Q: The target is a bacterial DUF4160 domain-containing protein, and the binder is an antibody Fv. Which surface does it cover?

Target: MPTIPDIPGPHRLFFYSFDCNEPKHVHVRRESMTCKFWIEPVTLGYNKGFKANELNRIRNLIFDNLDRIVEAWNEHCGE

Starting antibody: VH: QITLKESGPTLVKPTQTLTLTCTFSGFSLSTLGIIVSWIRQPPGKALEWLALITSSDNKYNNPSLKSRLTVTKDTSKNQVVLTMTNMDPVDTATYYCARSVSRYGLSYWGQGTLVTVSS VL: DIQMTQSPSSLSTSVGDRVTITCRASQGVLGQVAWYQQKPGKAPKLLIYEASKLASGVASRFSGSGSGTDFTFTISSLQPEDVATYFCQQSNSPIWTFGQGTKLEIK

Folding the sequences together gives this model.
Amino acid sequence: MPTIPDIPGPHRLFFYSFDCNEPKHVHVRRESMTCKFWIEPVTLGYNKGFKANELNRIRNLIFDNLDRIVEAWNEHCGE
Amino acid sequence: QITLKESGPTLVKPTQTLTLTCTFSGFSLSTLGIIVSWIRQPPGKALEWLALITSSDNKYNNPSLKSRLTVTKDTSKNQVVLTMTNMDPVDTATYYCARSVSRYGLSYWGQGTLVTVSS
Amino acid sequence: DIQMTQSPSSLSTSVGDRVTITCRASQGVLGQVAWYQQKPGKAPKLLIYEASKLASGVASRFSGSGSGTDFTFTISSLQPEDVATYFCQQSNSPIWTFGQGTKLEIK
Repeated sequence: MPTIPDIPGPHRLFFYSFDCNEPKHVHVRRESMTCKFWIEPVTLGYNKGFKANELNRIRNLIFDNLDRIVEAWNEHCGE
Repeated sequence: QITLKESGPTLVKPTQTLTLTCTFSGFSLSTLGIIVSWIRQPPGKALEWLALITSSDNKYNNPSLKSRLTVTKDTSKNQVVLTMTNMDPVDTATYYCARSVSRYGLSYWGQGTLVTVSS
Repeated sequence: DIQMTQSPSSLSTSVGDRVTITCRASQGVLGQVAWYQQKPGKAPKLLIYEASKLASGVASRFSGSGSGTDFTFTISSLQPEDVATYFCQQSNSPIWTFGQGTKLEIK
């Protein structure tokens, strides 16, 4: 599960190795909480444990780092 | 300056296929985070979102019209094209294309084009 | 898809009054709500994005608030030029939906 480096704050952004034939997305984890966001458009796909205010902060984190996330996806998936 | 303009026929007959072109300037749809949408509005009625297309060629259509709608882009021509099959008089509306960027709403709209469907 | 139910469908009030329009989503939308103003014969104009953020160049008498499923659009002191139809719109799902609109008139 490659982690996207240099994202500020407590959230781990990562991909699963087998996700490359899905639309671009990112998984986000903090402690036992996890979620998934699609990238284009940025859209919540799955949530386990995050409250709405933290999901909004995660969404903003994704927007703020979108170029890095897409670059990491393309590198991971060979695009 | 960012502009969008709808073009295509203003009158179609029932069962015909409508093709509308959105021609834009001041941005490229190759730029990450840009989304172009089609929206329609029957005279005196609510806005209805039809479809969107992204820089990565992701496409989403209104499920109530899904089988009738196709959206494509030609980035080299700065164009997005909407095709809508099996037109009916209830599809009479003003058709808009509009742009959104990242977390912002639809901040740039074309002037709209009225399409009338009648025999 | 996510339904946006707007209330009231029409509203008639006086210049200087506070105007409140509400929009309820059929499920949570994480504050991904925009509000548009549309005058007759014109394209809609974006006023509010992300539930509460004022779009560039929009007068400060317009505001938005809300979270979860319940969202409110407010004009603090109605002006004659605010006569229009107002729409809410969600973008939390990739299938975007508009509310049915609120026609605002002056008494």

A: It covers a helical face running from target A52 to V70, plus a neighbouring loop and strand from E40 to L44. Hydrophobic target residues such as L55, F63 and L66 lie among the charges of E40, R59 and D64. Antibody residues are marked heavy or light, and numbering is sequential along each chain. None of these antibodies has been made or assayed, so structures and outcomes alike are predictions.

Q: What does heavy S102L do?

A: The modelled interface improves, making this the best design so far. In CDR-H3, leucine rests against target F63 as serine does, while light N92 gains a hydrogen bond to target R59. A hydrophobic side chain may suit the aromatic ring, but the benefit could also come from a shift elsewhere.

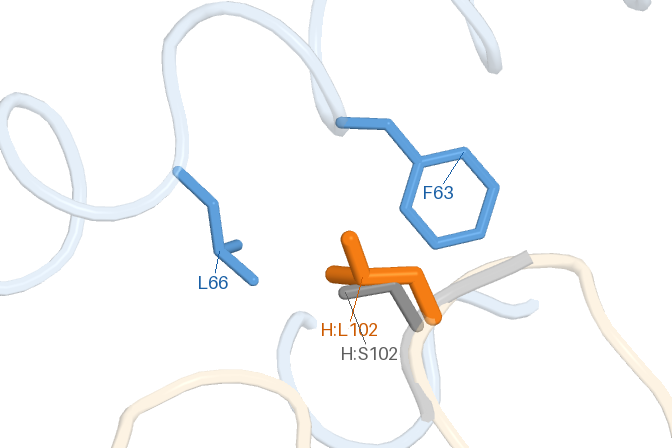
Heavy S102L beside target F63 and L66, with the old side chain gray, the new one orange and target residues blue. In every panel, a dashed line is a polar contact in that particular model; some don't hold up in repeat predictions, and the text doesn't count them.

Q: What about adding heavy I35A, N58F and R103N with light S91D?

A: The predicted effect is strongly negative, with no reliable placement of the antibody. Beforehand, heavy I35 touches target P41, heavy N58 hydrogen-bonds to the backbone of target E40, and light S91 grazes target T43. Heavy R103 lies against target F63 and forms a salt bridge with D64. Any of the substitutions could be responsible.

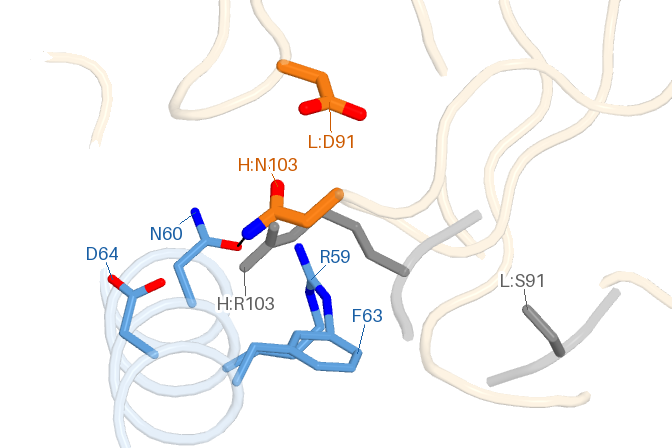
Heavy R103N and light S91D with target R59, N60, F63 and D64.

Q: And heavy R103T with light S93T?

A: The modelled interface deteriorates sharply, leaving the pose uncertain. Light S93 only brushes target T43, so the likelier cause is heavy R103T: threonine has neither arginine's reach nor its charge to pair with target D64. This design does not separate the two.

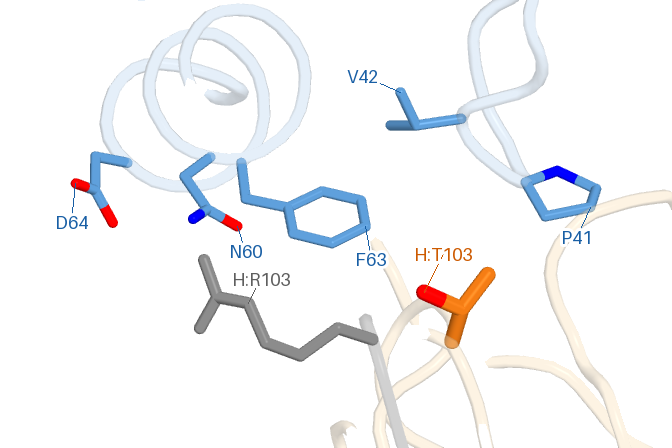
Heavy R103T with target N60, F63 and D64.

Q: How does light Q32W fare?

A: The predicted effect is about neutral, and glutamine stays. In CDR-L1, tryptophan keeps the contact with target R59, reaches F37 and L44, and hydrogen-bonds to N56. Target R59 gains a salt bridge with light E50 but loses its bond to light N92. A wider footprint need not make a better design.

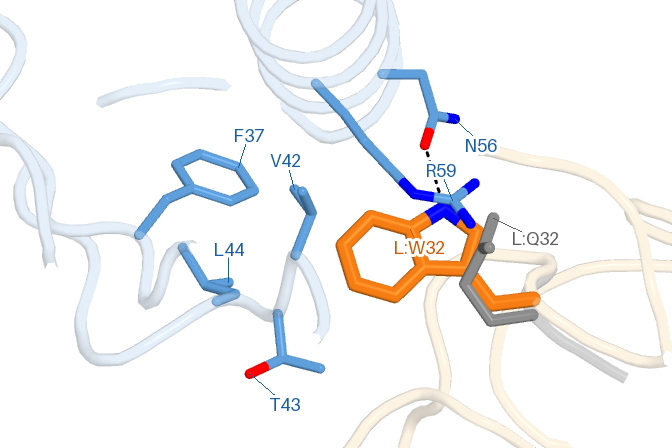
Light Q32W with target F37, L44, N56 and R59.

Q: What happens with heavy L102W?

A: The modelled interface deteriorates. Tryptophan extends beyond target F63 to I39, V42 and L66, and light Q32 and E50 gain polar contacts with target R59. However, heavy L32 loses target L66 and D67, and heavy L52 loses target P41. The bulky ring may make its contacts at its neighbours' expense.

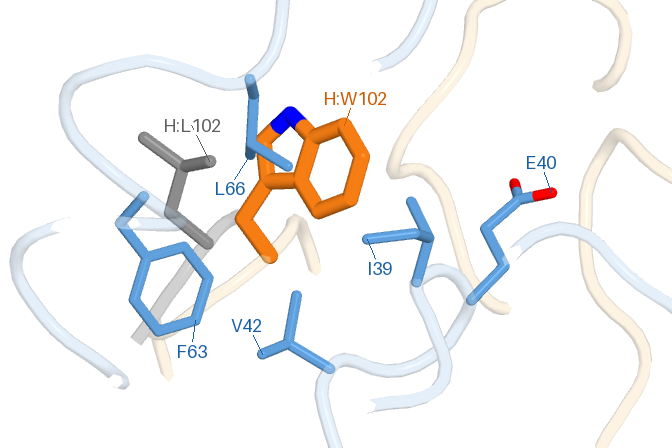
Heavy L102W with target I39, V42, F63 and L66.

Q: What about light L30D?

A: Its predicted effect is strongly negative, and no dependable pose emerges. This CDR-L1 leucine sits on a hydrophobic patch formed by target L44, A52 and L55. Aspartate would probably have to shed water there with little to compensate its charge.

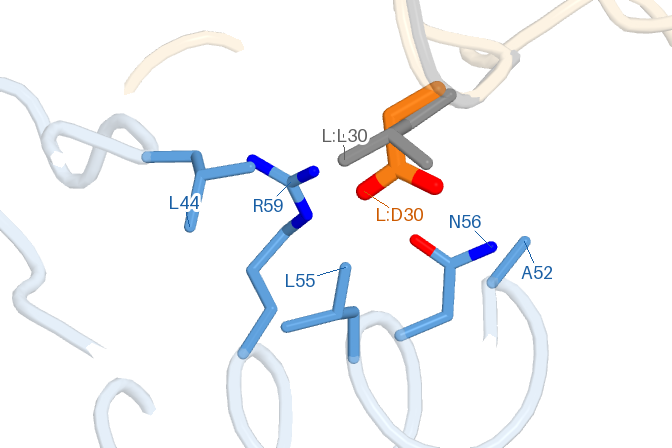
Light L30D laid onto the earlier design's pose, near target L44, A52 and L55.

Q: And light N92V?

A: The predicted effect is negative. In CDR-L3, asparagine hydrogen-bonds to target R59, whereas valine only skims target T43 and L44. Light Q32 and E50 pick up polar contacts with target R59, apparently without making up for the change.

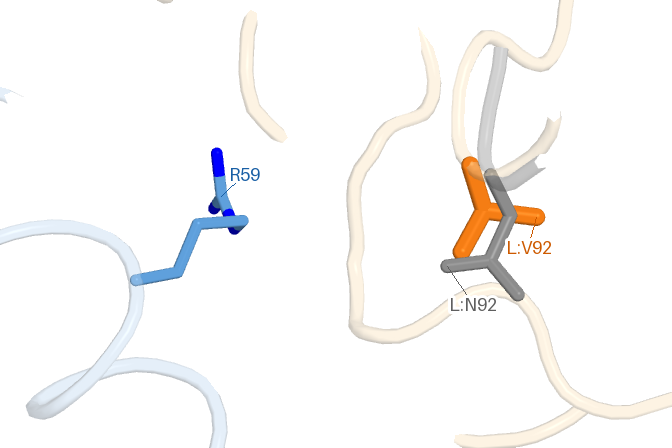
Light N92V with target R59.

Q: What comes of heavy G33E and Y60R with light N92H and P94D?

A: The modelled interface deteriorates severely, and the antibody cannot be placed with confidence. Beforehand, heavy Y60 meets target P41, light P94 meets target T43, and light N92 bonds to target R59. Heavy G33 lies close to target E40, so a glutamate there might be repelled, though no substitution is isolated.

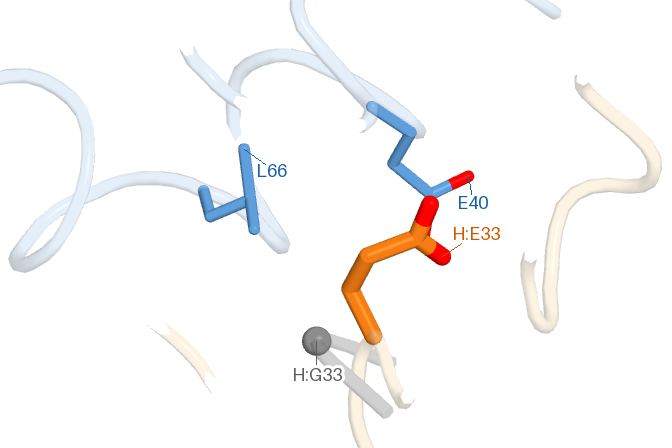
Heavy G33E laid onto the earlier design's pose, near target E40 and L66.

Q: What does heavy L102G do?

A: The modelled interface holds roughly level, and leucine is retained. Glycine hardly reaches target F63, so leucine's packing there seems dispensable. The contacts do not explain why glycine matches leucine while serine trails it.

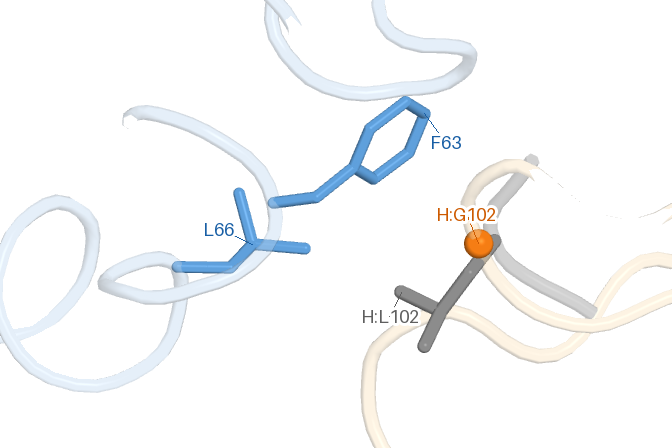
Heavy L102G with target F63 and L66.

Q: And heavy R103E?

A: The predicted effect is strongly negative, with no trustworthy pose. This CDR-H3 arginine lies against target F63 and pairs with D64, where glutamate would set like charges together. As a lone substitution, it gives more direct evidence that the position matters.

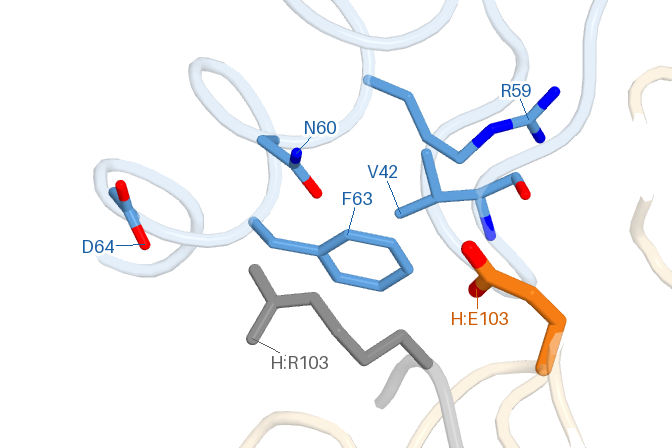
Heavy R103E laid onto the earlier design's pose, near target N60, F63 and D64.

Q: How about heavy L102M with light G31D?

A: The predicted effect is positive, and both enter the best design so far. Methionine keeps target F63 and adds L66. Light G31 has no stable contact, but aspartate meets target N56 and forms a salt bridge with R59. Both the added packing and the matched charges are plausible contributors.

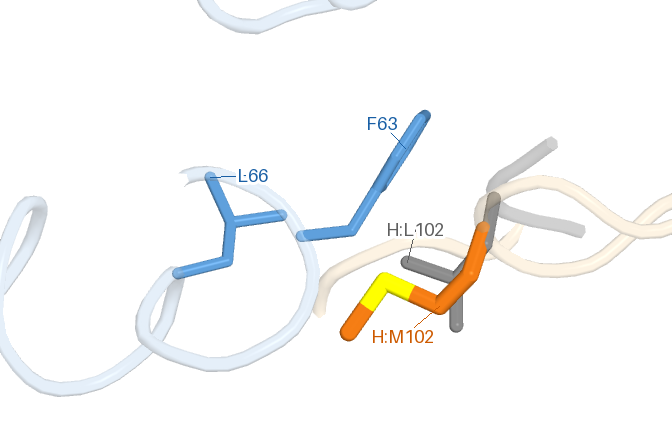
Heavy L102M with target F63 and L66.

Q: What follows from heavy L32V with light L30N, Q32V and N92H?

A: The modelled interface deteriorates greatly. In CDR-H1, the shorter heavy V32 keeps target L66 and V70 but loses D67. Polar light N30 only grazes target A52 and L55, where leucine sits snugly. Light V32 still meets target R59, and light H92 reaches target L44. Light D31 loses target N56 and R59, the latter pairing with light E50 instead. A looser fit along the helical face may be the shared cost.

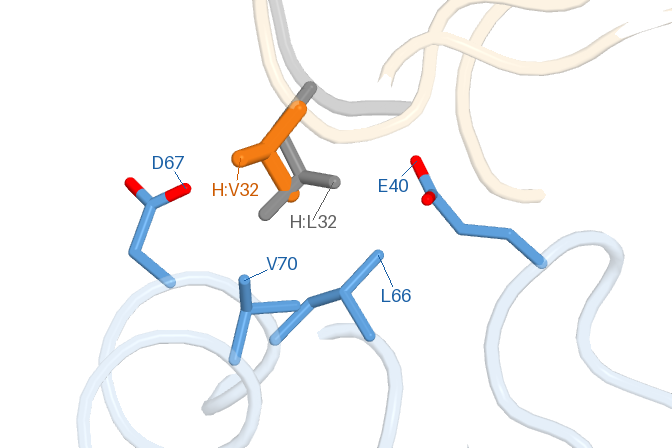
Heavy L32V with target L66, D67 and V70.

Q: And heavy Y60T with heavy R103L?

A: The predicted effect is strongly negative, and the pose is unresolved. In the best design so far, heavy R103 hydrogen-bonds to target N60 besides engaging F63 and D64. Leucine cannot supply those polar interactions, and threonine removes the ring resting on target P41. Either loss may count.

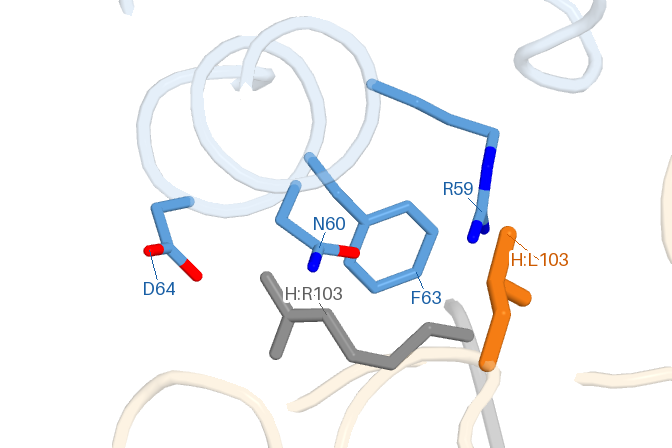
Heavy R103L with target N60, F63 and D64.

Q: What about heavy L32I, S56Y, V101F and M102L?

A: The modelled interface improves, and all four carry forward. Heavy I32 adds target E40 to L66, D67 and V70. In CDR-H2, heavy Y56 gives up serine's side-chain hydrogen bond to target E40, keeps the backbone one, and spreads over target K24, E40 and V70. Heavy F101, like the valine, makes no lasting contact, and heavy L102 keeps target F63 but not L66. Heavy S55 also gains a backbone bond to target E40, and heavy R103 settles against target N60. Fuller packing around target E40 may explain the gain, but the credit belongs to the group.

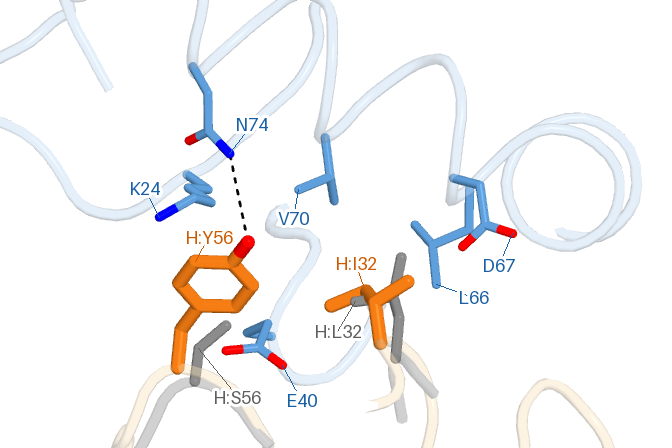
Heavy L32I and S56Y with target K24, E40, L66, D67 and V70.

Q: How do heavy T54F and light D31T fare?

A: Together their predicted effect is strongly negative. Phenylalanine touches target E40 and P41 but lacks threonine's hydroxyl for bonding to E40. Heavy S55 and Y56 lose their backbone bonds to that glutamate, and heavy Y56 leaves target K24, suggesting crowding. Meanwhile, uncharged light T31 loses the salt bridge to target R59 and scarcely reaches N56.

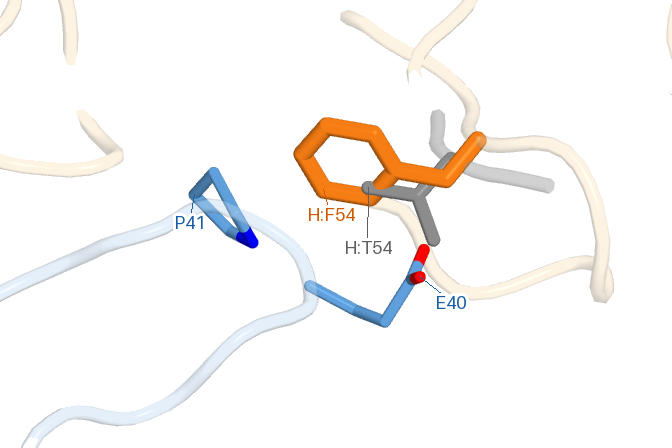
Heavy T54F with target E40 and P41.

Q: And heavy R103N with light L30F?

A: The modelled interface deteriorates markedly, with no convincing pose. Asparagine is short and neutral, so it probably cannot reproduce arginine's contacts with target N60, F63 and D64. Phenylalanine may also fit target A52 and L55 less well than leucine, but its own effect is unknown.

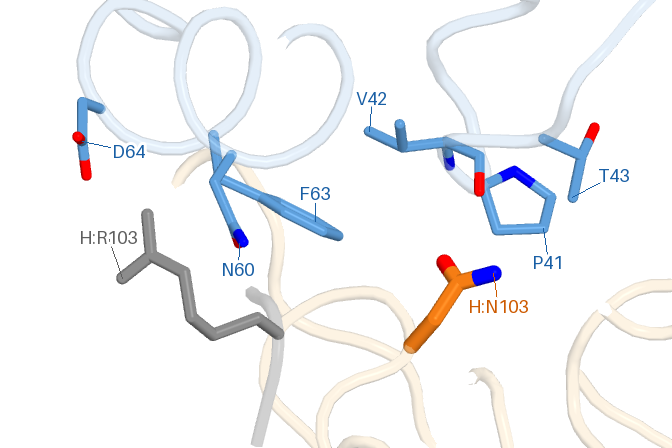
Heavy R103N laid onto the earlier design's pose, near target N60, F63 and D64.

Q: What about heavy I34A, Y56S and L102S with light D31G?

A: The predicted effect is strongly negative. Heavy S56 regains its side-chain bond to target E40 but gives up tyrosine's packing, and heavy T54 and S55 lose their bonds to that glutamate. Heavy S102 barely reaches target F63, and light G31 leaves target N56 and R59. Neither residue at heavy position 34 has a stable target contact, so any effect there is probably indirect.

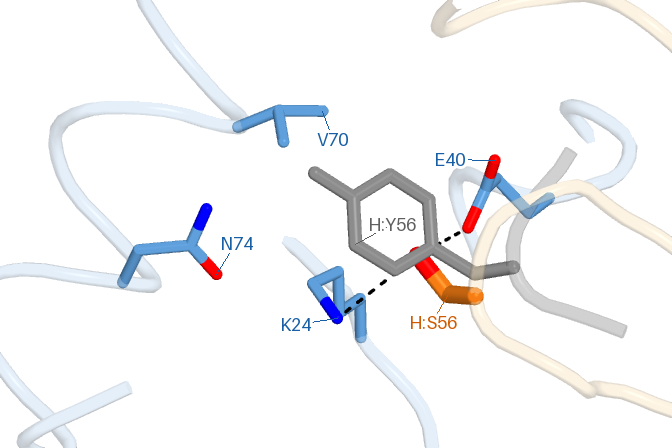
Heavy Y56S with target K24, E40 and V70.

Q: Which design is best overall?

A: The one that differs from the start by heavy L32I, S56Y, V101F and S102L and light G31D. Its modelled interface improves greatly on the original and is predicted with confidence.

Final antibody: VH: QITLKESGPTLVKPTQTLTLTCTFSGFSLSTIGIIVSWIRQPPGKALEWLALITSYDNKYNNPSLKSRLTVTKDTSKNQVVLTMTNMDPVDTATYYCARSFLRYGLSYWGQGTLVTVSS VL: DIQMTQSPSSLSTSVGDRVTITCRASQGVLDQVAWYQQKPGKAPKLLIYEASKLASGVASRFSGSGSGTDFTFTISSLQPEDVATYFCQQSNSPIWTFGQGTKLEIK

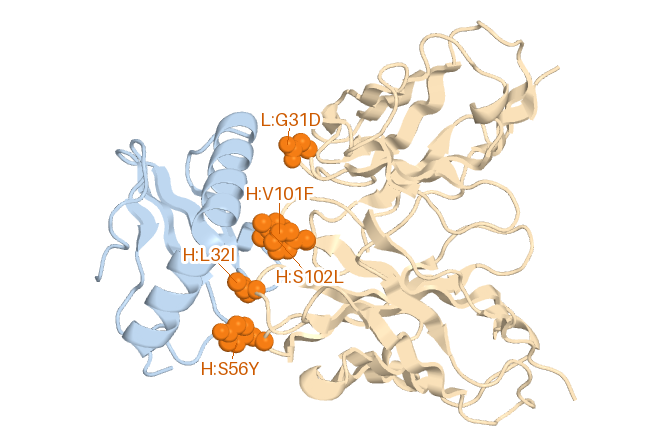
The final complex, with the target pale blue, the antibody pale orange and side chains that differ from the start as orange spheres.

Q: What does this target want from a binder?

A: The predictions most clearly favor arginine at heavy 103, spanning target N60, F63 and D64, and a hydrophobic leucine at light 30, on target A52 and L55. On evidence from combined substitutions, they also favor aspartate at light 31 facing target R59, and a close fit around target E40: small, hydrogen-bonding heavy T54 and S55, aromatic heavy Y56 and aliphatic heavy I32. Heavy Y60 and light P94 cover target P41. Heavy 102 accepts leucine or even glycine, but does less well with serine or tryptophan.

They disfavor acidic side chains at heavy 103 or light 30, and possibly bulk at heavy 54. Extra contacts from a larger residue are best weighed against those its neighbours lose.